The target is a ketosteroid isomerase-like protein from Hephaestia caeni.

Target sequence: MTDTPESMNLLADRFFTAVEAGDIDMIANIYAEDGIIWKSFDEIETTAAQSLAYLAGARGRLRDVKYKNIRRSVFAGGFVQQHRYTCIRRSDGKAFDFPACLVVTVQDNRFVRIEEYYDSTNRKELISGD

Starting nanobody, numbered sequentially along the chain: QVQLQESGGGLVQAGGSLRLSCAASGSLSNMLLIGWYRQAPGKQRELVAHSTEADITKYADSVKGRFTISRDNAKNTVYLQMNSLKPEDTAVYYCNALLIINPKGWKRYWGQGTQVTVSS

Computed backbone of the complex, before any changes:
């Protein structure tokens, strides 16, 4: 499925749509079970299982999650995606909107690694209000 | 270990109703999702409805407004109320649960399935 740019784009589209919809079932089908998510603001590696649990819990704290202004570059074995991440925090209704860049490694139609780069100032504010 | 047992399937006329039950034996601690899939002859298994641990629900577009998922946590049971049934709802319906089993893994548990047949 991911041996063409078209198939890689389809897989990526399914993933980001699933995150916007809070579709944990689809995310679990796309994550490799030994997958790793790394984030630039704290440089901590988390497992795919930890990410799934976090995303499932975060749906109760965030609404209107959207990926905007998507620009994606497909390469052999993955893709790079630049976008804006927007959401509304349920606790106080505050809106967030910040740019991000993801480097995603794909093996056997599954995400084996996601590296997220974003401005830590906006991310710190978002998690501090949780 | 979790085991899932469906019941409530059967033959029904178009426009009728059925209520499916899925009883879970074993611990559902660390459950992320529980819900229903279906598979019609010659088709891929598809999501019908699921509910998160926090009771957030999702439905396939083809069943919205007609089907309702609910849970009775005291009985460790999930239900699918199916109203206004159509022949295209004919399928084997499976209960499914998705659980986190440790920091590095998750597991899907499936029931054996229950047949729903909607005659025109």
């Amino acid at each position: 499925m991911t041996d063409t740019p078209e198939s890689m784009n389809l897989l990526a589209d399914r993933f980001f749509t699933a995150v916007e919809a809070g579709d944990i079932d689809m995310i679990a089908n796309i994550y490799a079970e030994d997958g790793i998510i790394w984030k630039s603001f704290d440089e901590i590696e988390t497992t795919a299982a930890q990410s799934l649990a976090y995303l499932a819990g975060a749906r109760g704290r965030l609404r209107d999650v959207k990926y905007k202004n998507i620009r994606r570059s497909v390469f052999a074995g993955g893709f790079v995606q630049q976008h804006r991440y927007t959401c509304i925090r349920r606790s106080d209704g505050k809106a967030f909107d910040f740019p991000a860049c993801l480097v995603v490694t794909v093996q056997d139609n599954r995400f084996v690694r996601i590296e997220e780069y974003y401005d830590s100032t906006n991310r710190k504010e978002l998690i501090s209000g949780d | 270990q979790v085991q899932l047992q469906e019941s409530g399937g059967g033959l029904v006329q178009a426009g009728g109703s059925l209520r499916l039950s899925c009883a879970a034996s074993g611990s559902l601690s660390n459950m992320l999702l529980i819900g229903w899939y279906r598979q019609a002859p010659g088709k891929q298994r598809e999501l019908v409805a699921h509910s998160t641990e926090a009771d957030i629900t999702k439905y396939a577009d083809s069943v919205k407004g007609r089907f309702t998922i609910s849970r009775d946590n005291a009985k460790n049971t999930v239900y699918l109320q199916m109203n206004s049934l159509k022949p295209e709802d004919t399928a084997v319906y499976y209960c499914n649960a998705l659980l986190i089993i440790n920091p590095k893994g998750w597991k899907r548990y499936w029931g054996q399935g229950t047949q729903v047949t909607v005659s025109s």

Every structure and binding outcome here is a computer prediction, and none has been measured.

## Candidate 1: L32N and L98I

Per the model, binding after L32N in CDR1 and L98I in CDR3 moves neither up nor down from the starting nanobody, our first reference. Binder L32 rests against target L52, whereas the polar asparagine only grazes target I24. Binder position 98 goes from brushing target I24 and A28 to packing against D25, and binder I100 picks up target L52 and A53. Gains may offset losses here. Neither change is kept.

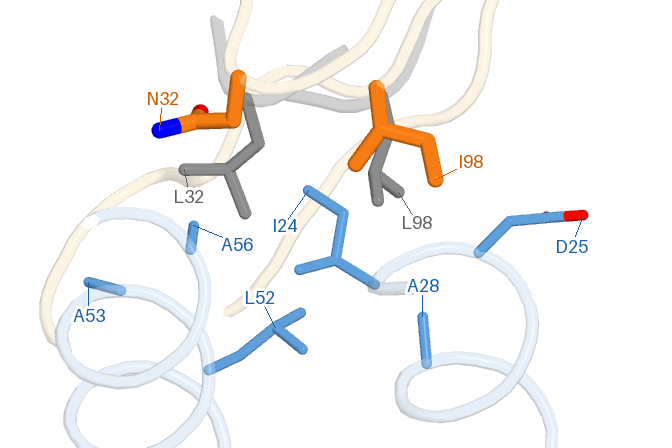
L32N and L98I near target I24, D25, A28 and L52, with old side chains gray, new ones orange and target residues blue. The close-ups each come from a single predicted structure, whose polar contacts are dashed; the text follows the consensus of the predictions, so the two can differ.

## Candidate 2: L33H and I56D

Predicted affinity is compromised by L33H in CDR1 together with I56D in CDR2. In the reference, binder L33 lies against target I24 and D25, and binder I56 just reaches target R59. The model cannot place the variant reliably, so there are no new contacts to compare. Both changes swap an aliphatic side chain for a polar one, but either could be responsible. Both are dropped.

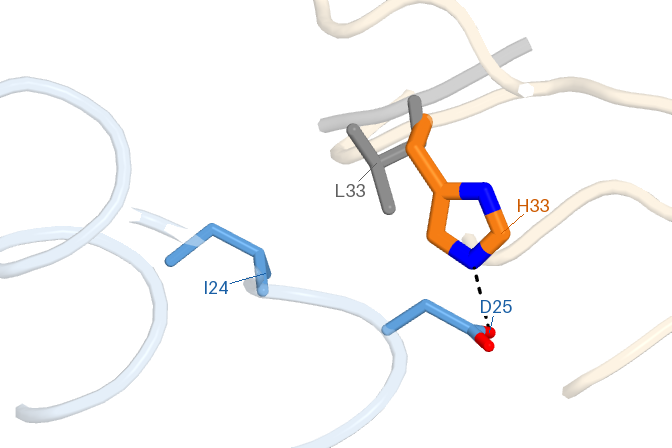
Binder change L33H beside target I24 and D25.

## Candidate 3: G105P

Against the reference, G105P in CDR3 is predicted to lose heavily on binding, and it is discarded. The glycine hardly meets target A49, but it directly precedes binder W106, which nestles among target A28, Y31, E33, A48, A49 and L52. No dependable binding mode emerges for the variant. Proline restricts the backbone, so it may prevent the loop shape that seats the tryptophan.

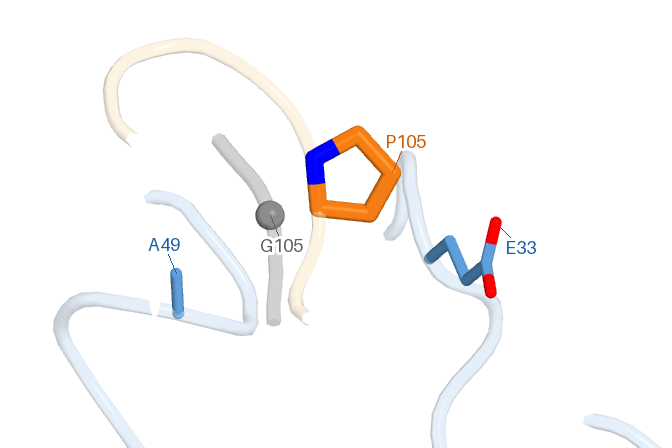
Binder change G105P with target E33 and A49.

## Candidate 4: L32Y and L98A

L32Y with L98A gives a much worse predicted binder. The original leucines face a hydrophobic patch, binder L32 against target L52 and binder L98 lightly against target I24 and A28. The variant's placement is uncertain. Tyrosine might crowd the patch or alanine might leave a gap, and the pair cannot separate these explanations. The reference stands.

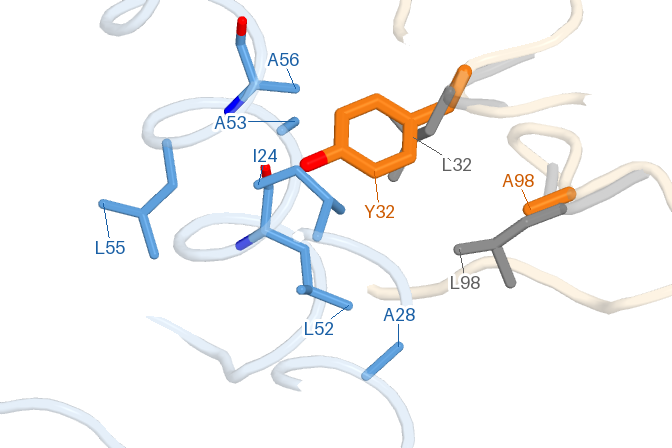
L32Y and L98A laid onto the earlier design's pose, near target I24, A28, L52 and A56.

## Candidate 5: R108D

Modelled binding falls sharply after R108D in CDR3. Binder R108 forms a salt bridge with target D25 and hydrogen bonds to the D25 backbone and to target N29. Aspartate is shorter, cannot donate those bonds, and would bring negative charge toward an acidic residue. That plausibly explains why the model finds no convincing way to dock the variant. Arginine stays.

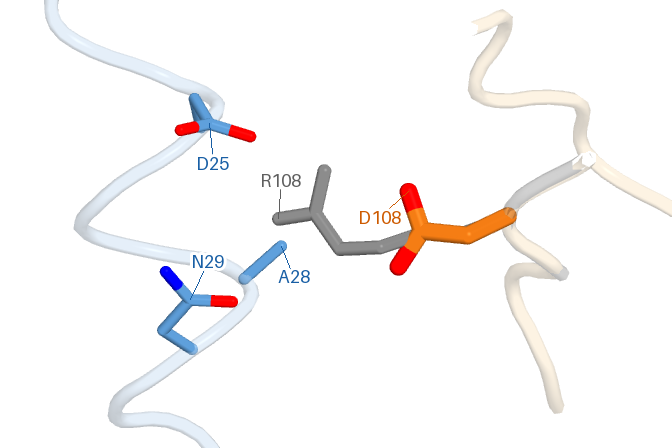
R108D laid onto the earlier design's pose, with target D25, A28 and N29.

## Candidate 6: I56L

Predicted affinity is essentially unaltered by I56L in CDR2. Leucine settles against target R59, which the isoleucine only skims, while the backbone hydrogen bond between binder P103 and target T47 disappears. An arginine's long stem can support an aliphatic side chain, but the closer contact brings no net benefit, and the change is left behind.

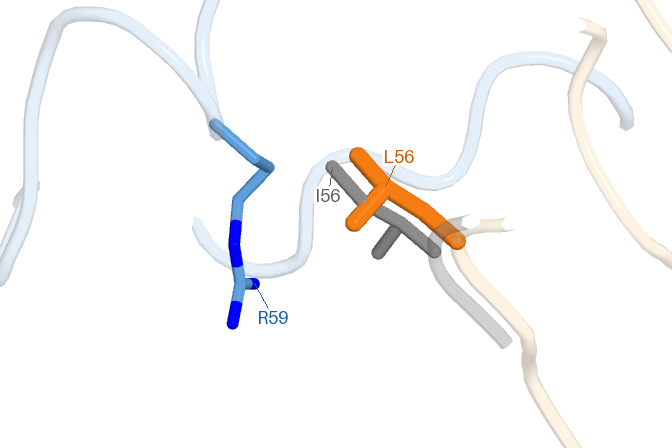
Binder change I56L next to target R59.

## Candidate 7: T52I and T57P

Against the reference, the CDR2 pair T52I and T57P likely ties on predicted binding. Neither threonine holds a steady target contact. The new isoleucine reaches target A56, while the proline makes no lasting contact. Elsewhere, the hydrogen bond from binder framework residue Y37 moves from target D25 to D23, binder D55 bonds to the backbone of target G60, and binder K58 loses its salt bridge to target D23. This looks like an even trade, and neither change is kept.

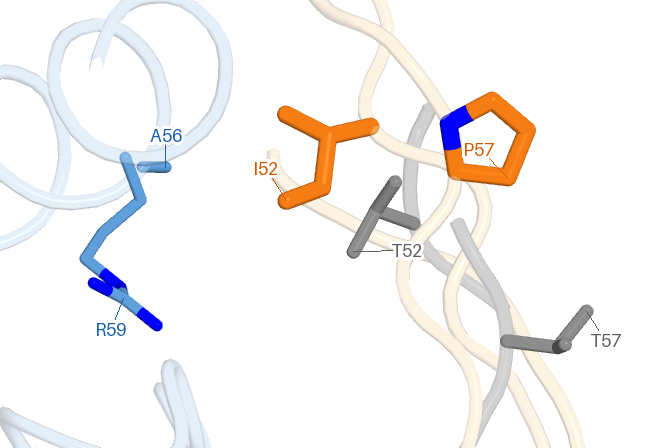
Binder changes T52I and T57P with target A56 and R59.

## Candidate 8: K58I

K58I in CDR2 makes a better predicted binder and becomes the reference. The lysine lies against target D23 and forms a salt bridge with it. Isoleucine gives up the charge pair but keeps the packing and extends it to target A21, while binder Y37 now also packs against target D25. Exposed salt bridges often contribute little because water competes for both partners, so a less flexible, nonpolar contact may be worth more here.

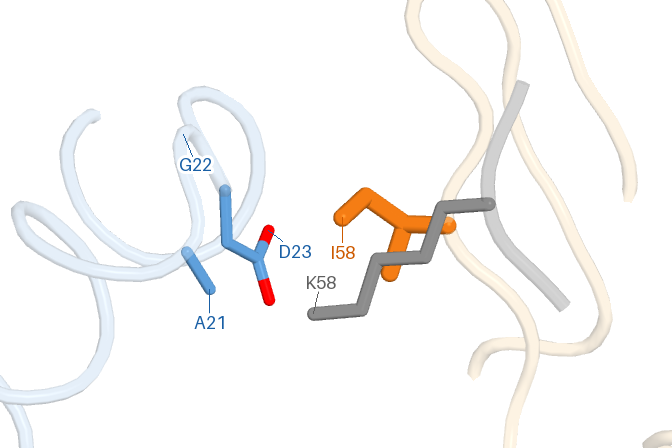
Binder change K58I beside target A21, G22 and D23.

## Candidate 9: K104H

The model puts binding after K104H in CDR3 about level with the reference. The lysine makes only glancing contact with target E33, T47 and A49, and histidine retains just the touch on A49. The backbone bond from binder P103 to target T47 again vanishes without evident cost. Position 104 seems peripheral, and the lysine remains.

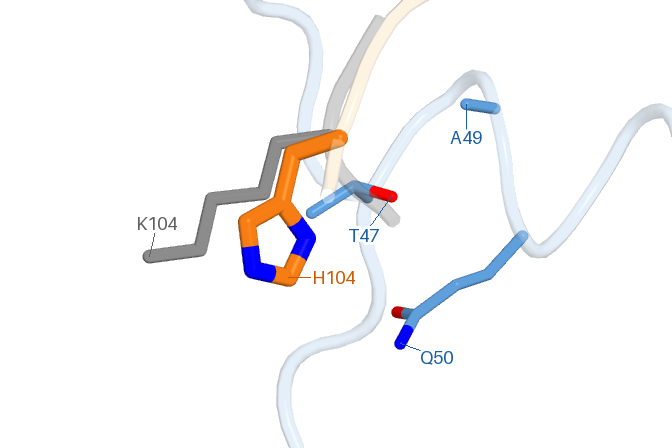
Binder change K104H near target T47, A49 and Q50.

## Candidate 10: E53I

Predicted affinity improves with E53I in CDR2. The glutamate has no stable partner on the target, whereas isoleucine packs against target A56, and neighbouring binder A54 now meets target R59. A helix face presenting a small alanine offers a charged side chain little, but it can accept a hydrophobic one, which probably accounts for the gain. The new reference carries K58I and E53I.

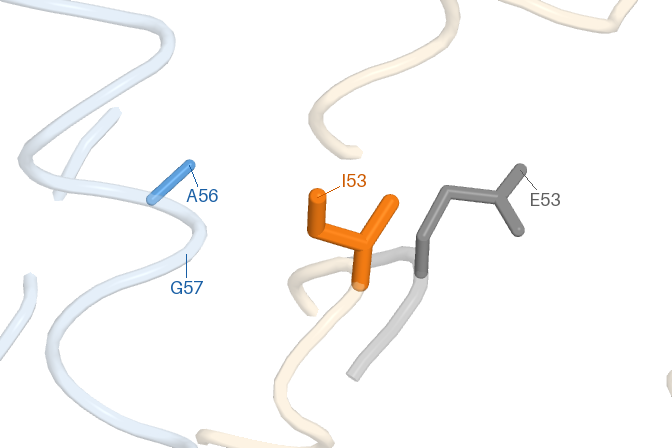
Binder change E53I with target A56 and G57.

## Candidate 11: I56V

Against this reference, I56V is predicted to tie. Binder I56 now sits against target G22 and R59, and valine preserves both contacts. The extra carbon of isoleucine appears dispensable, but removing it gains nothing, so the reference is unchanged.

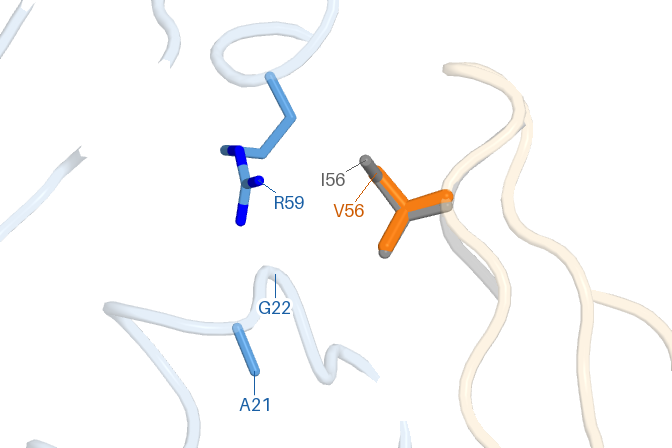
Binder change I56V near target A21, G22 and R59.

## Candidate 12: L33S and P103V

L33S in CDR1 with P103V in CDR3 yields a better predicted binder, and both carry forward. Serine only brushes target I24 and D25, where the leucine packs, while binder L98 now settles onto target I24 and A28. Binder P103 has no steady contact in the outgoing reference, and valine restores the backbone hydrogen bond to target T47. Binder I56 loses target G22.

The smaller serine may let L98 move closer, and valine may relax the loop. Neither change is tested alone, so the credit belongs to the pair.

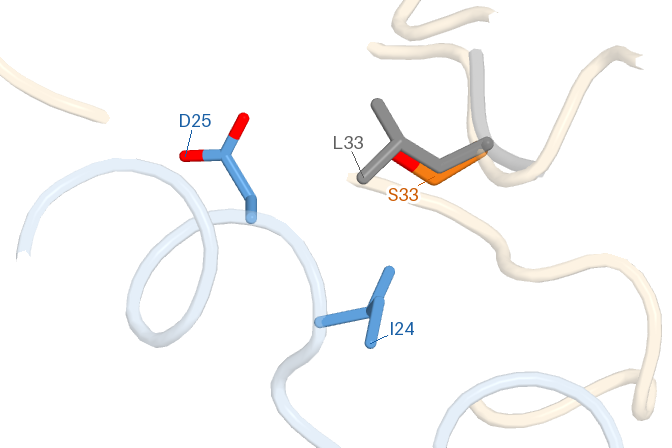
Binder change L33S beside target I24 and D25.

## Candidate 13: L32M and N102Y

Per the model, binding moves downward after L32M and the CDR3 change N102Y. Binder L32 by now spans target I24, L52, A53 and A56, of which methionine keeps only I24. Tyrosine loses the asparagine's faint contact with target A49. Binder I100 also leaves A49, and binder V103 loses its bond to target T47. Both loops appear less well seated, though either change could be the cause. Neither is retained.

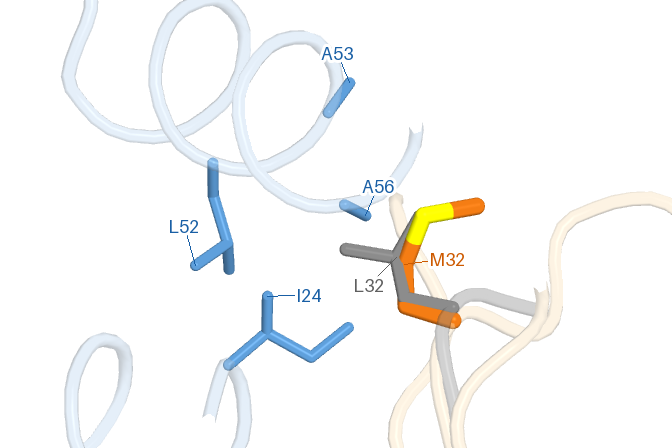
Binder change L32M with target I24, L52, A53 and A56.

## Candidate 14: K104S

K104S leaves predicted affinity about where it was. Serine skims target E33, T47 and A49 just as lysine does. Together with the histidine result, this suggests that neither length nor positive charge matters much here, despite the nearby target glutamate. The change is not adopted.

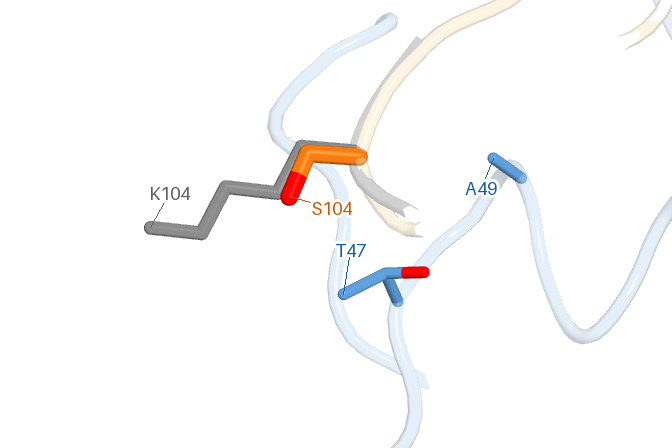
Binder change K104S near target T47 and A49.

## Candidate 15: L32W

Against the reference, L32W is expected to lose by a wide margin. Tryptophan keeps the leucine's contacts with target I24 and A56 but loses L52 and A53. CDR2 suffers too: binder H50, T52 and I53 lose their packing on target D23, I24 and A56, respectively. New contacts from binder Y37 to target N29 and binder V103 to target Q50 do not compensate. The large ring probably pushes its neighbours off the surface. Leucine stays.

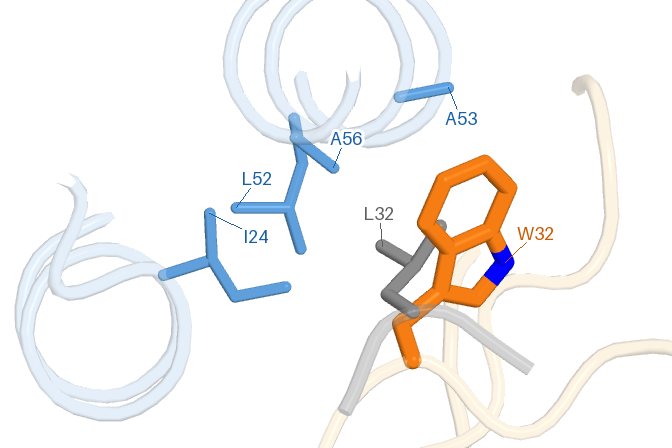
Binder change L32W with target I24, L52, A53 and A56.

## Candidate 16: I100L

I100L in CDR3 brings no real change in predicted binding. Both isomers rest on target A49, although binder L32 slips off target A53 in the variant. The site seems indifferent to where this aliphatic side chain branches, and the reference keeps isoleucine.

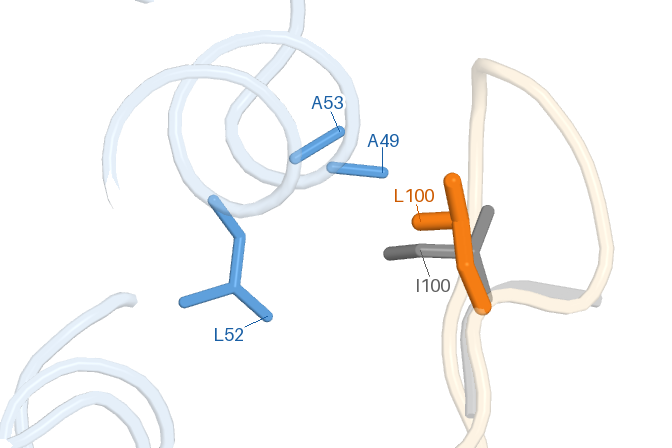
Binder change I100L near target A49, L52 and A53.

## Candidate 17: L32I

Modelled binding holds roughly steady after L32I. Isoleucine retains target L52 and A56 but gives up I24 and A53. Binder L98 loses target I24 and binder I100 loses target A49, while binder V103 gains target Q50. The thinner packing does not explain the tie, though a leucine-sized residue presumably avoids the crowding inferred for tryptophan. The change is not kept.

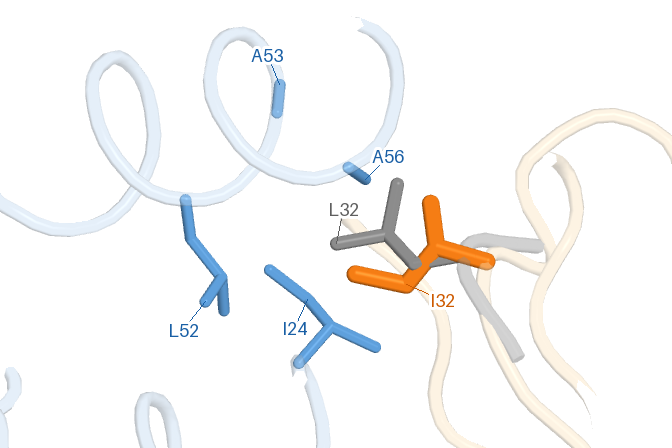
Binder change L32I with target I24, L52, A53 and A56.

## Candidate 18: I56V

Predicted affinity is again unaltered by I56V, this time with L33S and P103V present. Isoleucine and valine both lean on target R59, so the position appears tolerant in this background too. The reference stands.

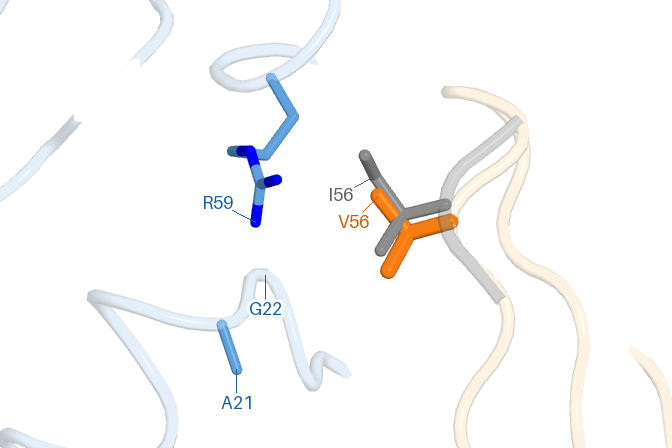
Binder change I56V with target A21, G22 and R59.

## The resulting design

The best design is candidate 12, which carries L33S, E53I, K58I and P103V and is predicted to bind far better than the start, with a confidently modelled interface.

Final sequence: QVQLQESGGGLVQAGGSLRLSCAASGSLSNMLSIGWYRQAPGKQRELVAHSTIADITIYADSVKGRFTISRDNAKNTVYLQMNSLKPEDTAVYYCNALLIINVKGWKRYWGQGTQVTVSS

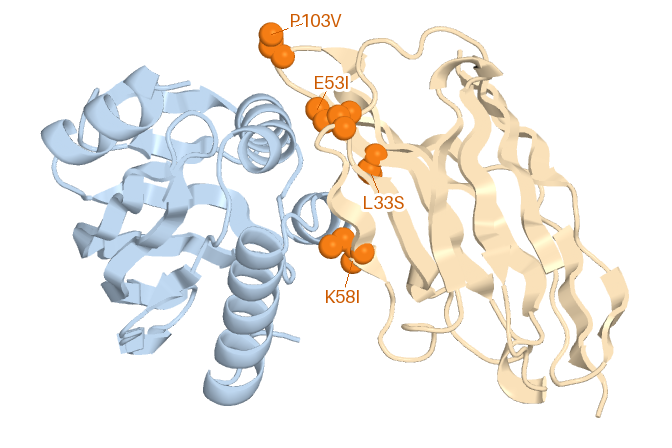
The final complex, with the target pale blue, the binder pale orange and side chains that differ from the start as orange spheres.

## What this target wants

The predictions favor nonpolar coverage of the target helices around I24, A28, A49, L52 and A56. Binder W106 makes the broadest contact, though it is never varied, and aliphatic residues at binder 32, 98 and 100 supply further packing. In CDR2, isoleucine is favored over the original charged residues at binder 53, facing target A56, and binder 58, facing target D23. Serine at binder 33 and valine at 103 are supported as a pair.

The acidic target residues are met by polar partners: binder R108 and Y37 bond to target D25, and binder H50 to target D23. Of these binder residues, only R108 is tested, and the model strongly prefers it to aspartate.

There is latitude at binder 56 (isoleucine, leucine or valine), 100 (isoleucine or leucine) and 104 (lysine, histidine or serine). At binder 32, leucine or isoleucine serves, and even asparagine ties when paired with L98I. The predictions argue against bulky aromatics at 32, most directly tryptophan, as well as proline at 105 and negative charge at 108.